Substitutions in a minibinder against Hyphomicrobiales excisionase

Target, excisionase from Hyphomicrobiales (possibly a single domain of it): MNTVQNDAVAYSVADAARVSGMGRSTVYNAISAGELKARKLGKRTVVLRTDLEEWLAGAPIYSAETKADCPANRAA

Starting binder: PNYAEEFPNASPDDAGLYLMEKVGLTGEQAARFSDLAERAIAPIAQQPETEETERRKMERIAEVADNFVANL

In silico complex, binder last:
């Protein structure tokens, strides 16, 4: 599988990990913690590109002091 | 538990999520499981999708799940 639809609007968990550059375990953990939204589409669970981008954008900016609650990450 | 009856479909990703939610796997365990399950069904996934191949994939995923959970 050398080509994933990087511009797809929805990803499987494996594809979400691949296109985001994160490991599968990171994606599973984020879904389990409620940080990354996963949605049911019929019987399948998918990750919308917009939700994936929101999750990645909410990651803390590299700094020794940014590990406080990330209020911006919890915007409605 | 009979995973073949409990998994929502013949997808390693969905099976991994199911195990996280119902069995309590960590994300690392779910990732390892889904990788093993993908490899186990790869030969079947090369065949045209039919009701029979979906059943075979489900059985293989369930076997992997059974073994994986037993060896936690």
């Amino acid at each position: 599988m050398n080509t994933v639809q990087n511009d797809a609007v929805a990803y499987s968990v494996a594809d979400a990990a691949r296109v985001s550059g994160m490991g599968r375990s990171t994606v599973y953990n984020a879904i389990s913690a409620g940080e990354l939204k996963a949605r049911k589409l019929g019987k399948r669970t998918v990750v919308l590109r917009t939700d994936l981008e929101e999750w990645l954008a909410g990651a803390p900016i590299y700094s020794a002091e940014t590990k406080a609650d990330c209020p911006a990450n919890r915007a409605a | 538990p009979n995973y073949a009856e409990e998994f929502p479909n013949a997808s390693p990703d969905d099976a991994g999520l199911y195990l996280m939610e119902k069995v309590g796997l960590t994300g690392e365990q779910a990732a390892r499981f889904s990788d093993l399950a993908e490899r186990a069904i790869a030969p079947i996934a090369q065949q045209p999708e039919t009701e029979e191949t979906e059943r075979r994939k489900m059985e293989r995923i369930a076997e992997v799940a059974d073994n994986f959970v037993a060896n936690l």

Structures and outcomes alike were computed rather than measured, with each effect drawn from a comparison of predicted complexes.

1. S to Q at position 11 in the binder was expected to raise affinity greatly over the starting design. This loop serine had made no lasting contact, whereas the longer glutamine lay against target R44. Binder D14 also gained a salt bridge to R44 and lost a hydrogen bond to target T45. Better engagement of the arginine probably explained the gain, and this mutant became the reference, the design to build on and beat.

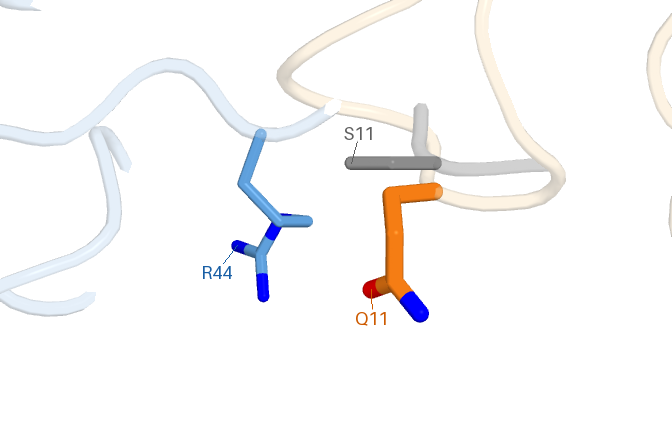
S to Q at position 11, with the old side chain in gray, the new one in orange and target R44 in blue. Here and below, any dashes link polar atoms that lie close in one sampled model; the text follows the consensus of the predictions, so the two can differ.

2. K to M at position 57 — predicted call: worse. Neither side chain at this helix 3 position held a contact with the target, yet binder D13 lost its packing against target A14, and binder M20 against target S32. The effect was presumably indirect, and lysine stayed.

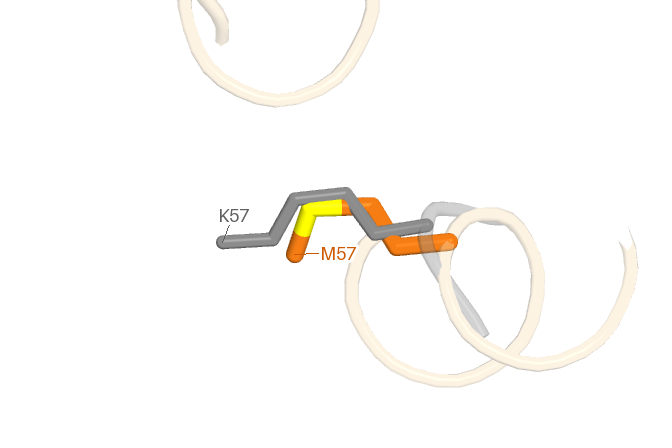
K to M at position 57, with no target residue near enough to draw.

3. With D to R at position 14 and D to Q at position 35, the binder was predicted to bind far worse. In helix 1, D14 had paired with target R44 and hydrogen-bonded to the backbone of target T45, while arginine only rested against T45. In helix 2, Q35 packed against target R24, which the aspartate had just grazed. A positive charge beside R44 was a plausible culprit, though the two effects were not separated. Neither substitution was kept.

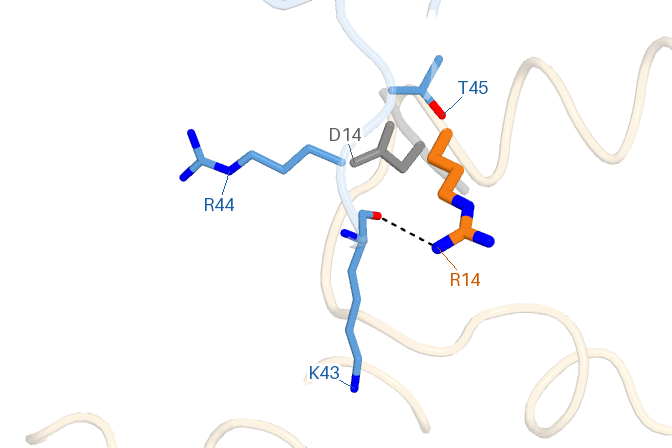
D to R at position 14, with target K43, R44 and T45.

4. E to Y at position 28 plus A to D at position 30, both in helix 2, was expected to lower affinity sharply. Binder E28 had skimmed target S25 and N29, and binder A30 had sat against target Y28. The mutant could not be placed reliably, so its contacts were unknown. Pressing a carboxylate against an aromatic ring may have been costly, but either substitution could have been responsible. Both were dropped.

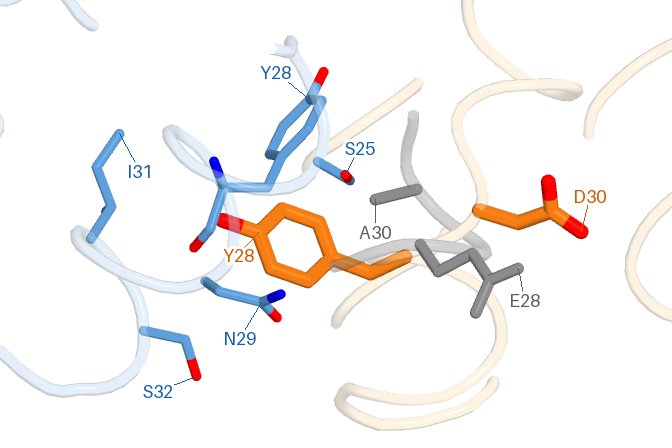
E to Y at position 28 and A to D at position 30, laid onto the reference pose beside target S25, Y28, N29, I31 and S32.

5. E to R at position 28 — predicted call: no real difference. Arginine brushed target S25, much as glutamate had brushed S25 and N29. Binder D13 gained a hydrogen bond to target Y28 and lost packing against target A14. This peripheral position apparently tolerated either charge, and the reference was unchanged.

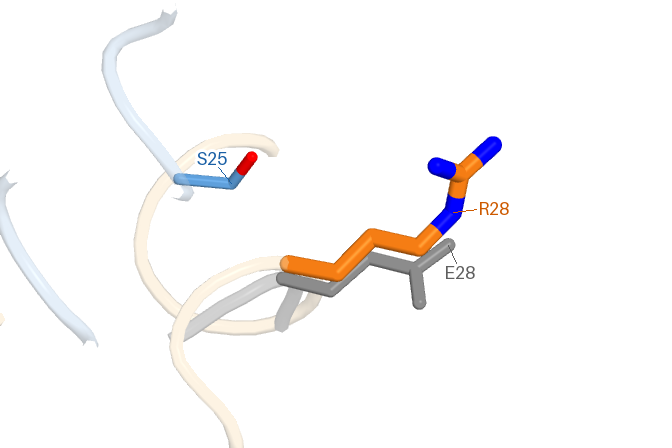
E to R at position 28, beside target S25.

6. With D to Y at position 14, modelled binding was far worse. Tyrosine leaned on target T45 but reproduced neither the salt bridge to target R44 nor the hydrogen bond to the T45 backbone. Elsewhere, binder S34 lost its hydrogen bond to target R24, while binder D13 gained one to target Y28. Aromatic bulk seemed a poor replacement for a small, charged acceptor, so D14 remained.

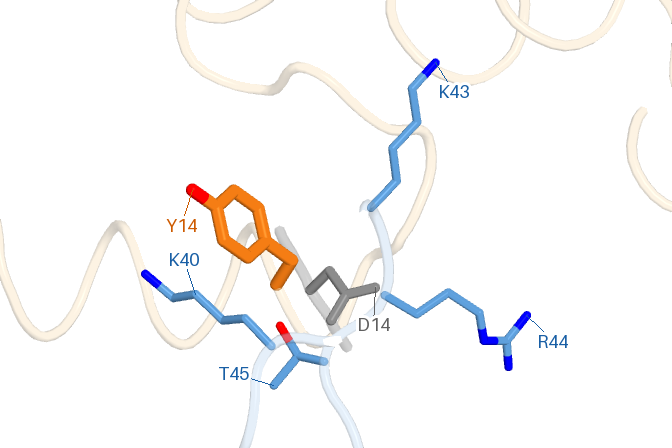
D to Y at position 14, with target K40, K43, R44 and T45.

7. N to D at position 9 together with A to V at position 31 was expected to weaken binding greatly. Loop residue N9 had hydrogen-bonded to the backbone of target K43, whereas aspartate, which lacks the amide donor, merely touched that residue. In helix 2, V31 met the same target residues as alanine: R24, S25 and Y28. Binder D35 gained a salt bridge to R24, but binder S34 lost its hold on R24 and Y28, and binder D13 its packing against target A14. This mutant alone could not apportion the blame, and it was discarded.

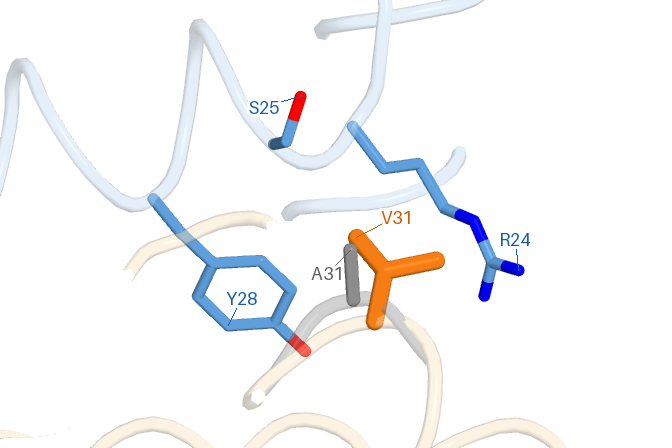
A to V at position 31, with target R24, S25 and Y28.

8. R to S at position 32 — computed call: about the same. Although this position lay in helix 2 among interface residues, neither side chain engaged the target steadily, which probably explained the indifference. The reference kept its arginine.

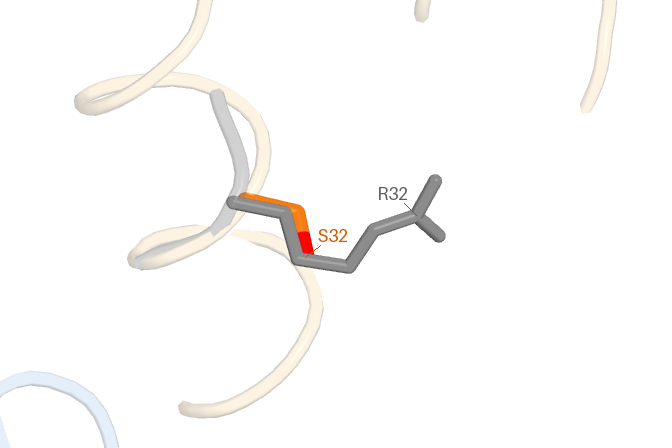
R to S at position 32, with no target residue within drawing range.

9. With M to I at position 20 and E to D at position 38, the binder was predicted to bind better. In helix 1, isoleucine kept methionine's contact with target Y28 but not with target S32. In helix 2, the shorter acid preserved the salt bridge to target R24. Binder D13 and D35 now also paired with R24, while binder L17 lost contact with target V13 and I31. The fuller acidic cluster may have outweighed the lost packing, though neither substitution could be credited alone. Both joined Q11 in the new reference.

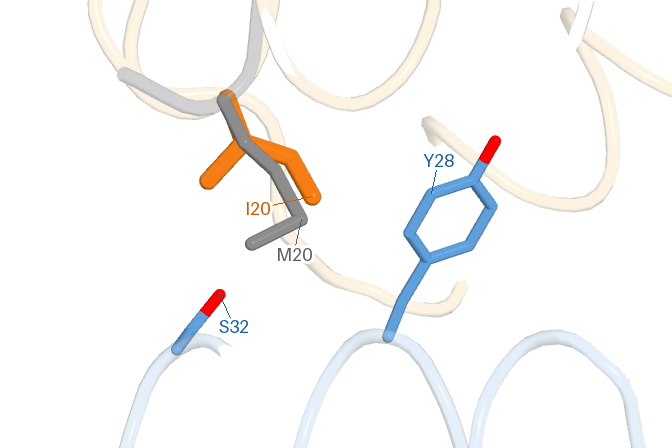
M to I at position 20, with target Y28 and S32.

10. D to W at position 13 was expected to cut affinity severely. This helix 1 aspartate had hydrogen-bonded to target S12 and the backbone of target V13 and A14, besides pairing with target R24. Tryptophan spread across target V13, A14, A17, R24, V27 and Y28, but of the polar contacts only its main-chain bond to Y28 survived. Binder E28 also lost a hydrogen bond to target N29, and binder D35 its salt bridge. Broader packing apparently could not repay these losses, and the mutant was rejected.

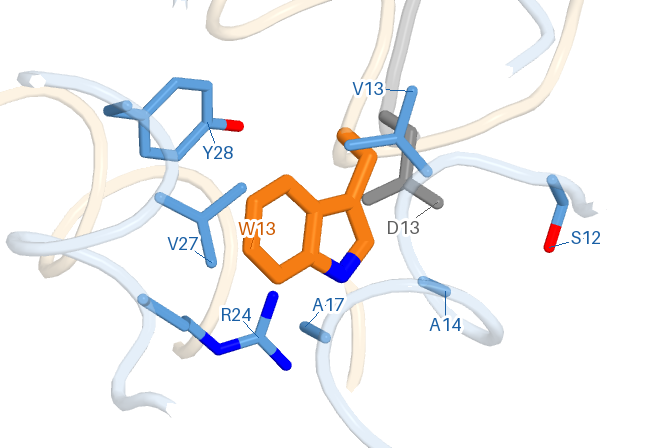
D to W at position 13, among target S12, V13, A14, A17, R24, V27 and Y28.

11. P to G at position 8 with A to V at position 30 — predicted call: far worse. The loop proline had only grazed target K43, while binder A30 had rested on target Y28. No dependable pose emerged for the mutant. Glycine might have loosened the loop, or valine might have crowded the ring. Neither was carried forward.

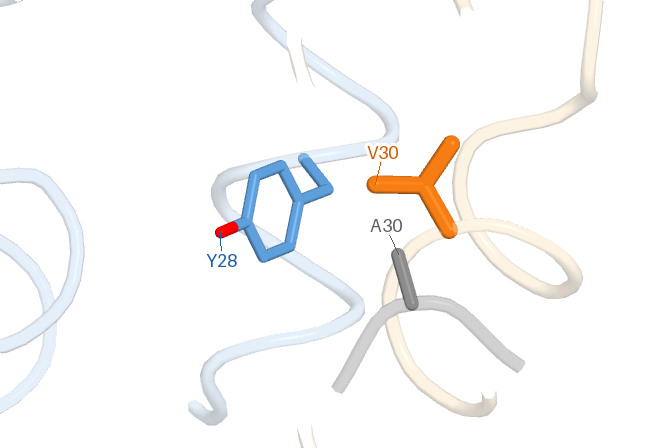
A to V at position 30, next to target Y28.

12. When A to V at position 31 was made alone, predicted binding was far worse. Valine again contacted target R24, S25 and Y28. Binder L17 regained target I31, but binder D13 lost its hydrogen bonds to target S12 and V13, along with its packing against V13. The branched side chain probably needed more room than this spot offered, shifting the binder enough to disturb D13. Alanine stayed.

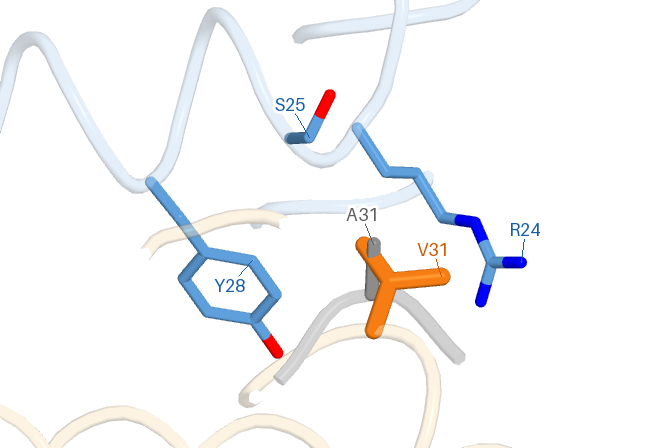
A to V at position 31, beside target R24, S25 and Y28.

13. G to Q at position 16 was expected to reduce affinity by a wide margin. This helix 1 glycine had made only glancing contact with target Y28, and the mutant had no trustworthy placement. One reading was that glycine left room for the tyrosine ring, so its light contact did not signal free space. G16 was retained.

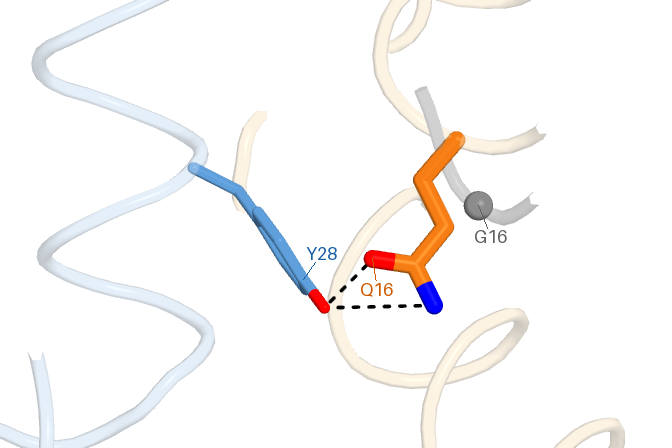
G to Q at position 16, near target Y28.

14. D to P at position 14 — computed call: far worse. In the current reference, D14 lay against target R44 and hydrogen-bonded to the backbone of target T45. The mutant's pose was too uncertain to interpret, but proline has no side-chain acceptor and may also have distorted helix 1. The reference stood.

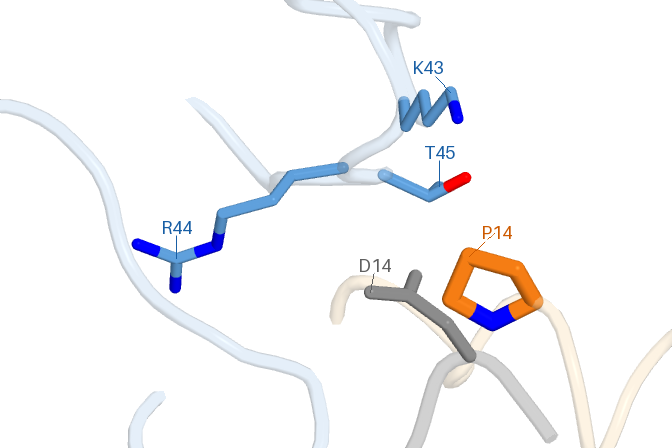
D to P at position 14, laid onto the reference pose with target K43, R44 and T45.

15. With D to V at position 13, the binder was predicted to bind much more weakly. No reliable complex was obtained. Valine's side chain could supply neither aspartate's hydrogen bonds to target S12, V13 and A14 nor its charge for target R24, which was the likely cause. The substitution was not adopted.

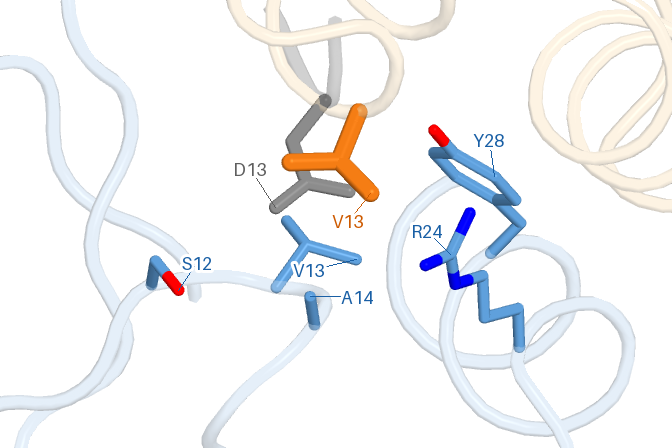
D to V at position 13, with target S12, V13, A14, R24 and Y28.

16. D to I at position 13 was expected to lower affinity greatly. Isoleucine touched target V13, A14, R24 and Y28 and kept the main-chain bond to Y28, but the carboxylate's interactions were gone. So were the links from binder D14, E28 and D35 to target T45, N29 and R24, respectively. As with tryptophan and valine, the result suggested that this site needed polar chemistry more than hydrophobic surface, and D13 stayed.

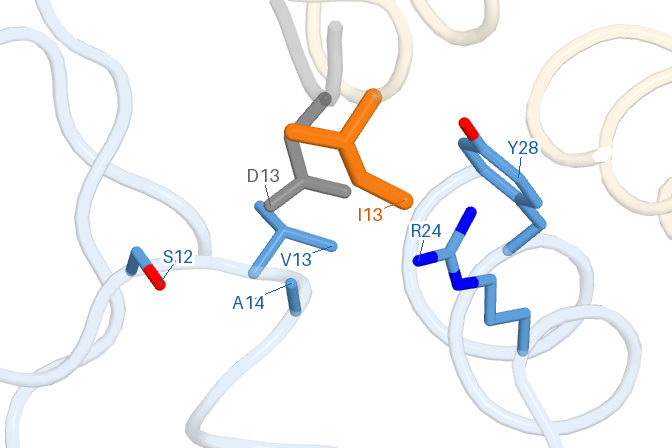
D to I at position 13, with target S12, V13, A14, R24 and Y28.

The best design overall was mutant 9, predicted to bind far better than the start. It carried S to Q at position 11, M to I at position 20 and E to D at position 38, and its interface was modelled with confidence.

Final binder: PNYAEEFPNAQPDDAGLYLIEKVGLTGEQAARFSDLADRAIAPIAQQPETEETERRKMERIAEVADNFVANL

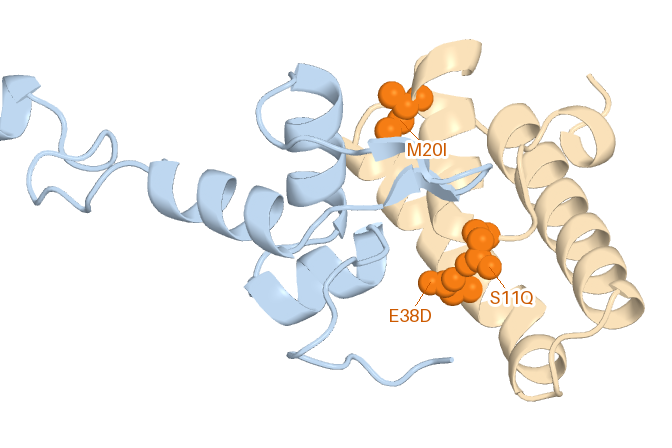
The final complex, with the target in pale blue, the binder in pale orange and the side chains that differ from the start as orange spheres.

For this target, the predictions favored a binder that met its arginines and exposed backbone with short acids. Binder D13 served target S12, V13, A14 and R24, binder D14 served target R44 and T45, and binder D35 and D38 completed the cluster around R24. Amides suited the binder's loop, with N9 at the backbone of target K43 and glutamine at position 11, which reached R44 when introduced.

Around target Y28, the favored binder offered aliphatic L17 and I20, a hydrogen bond from S34, and very small residues at positions 16, 30 and 31. The predictions argued against replacing D13 or D14, even for more packing, and against enlarging G16 or A31. The same caution probably applied to A30, although it was changed only in double mutants. Binder positions 28 and 32 each tolerated a polar replacement, whereas K57 was better left alone despite having no steady contact with the target.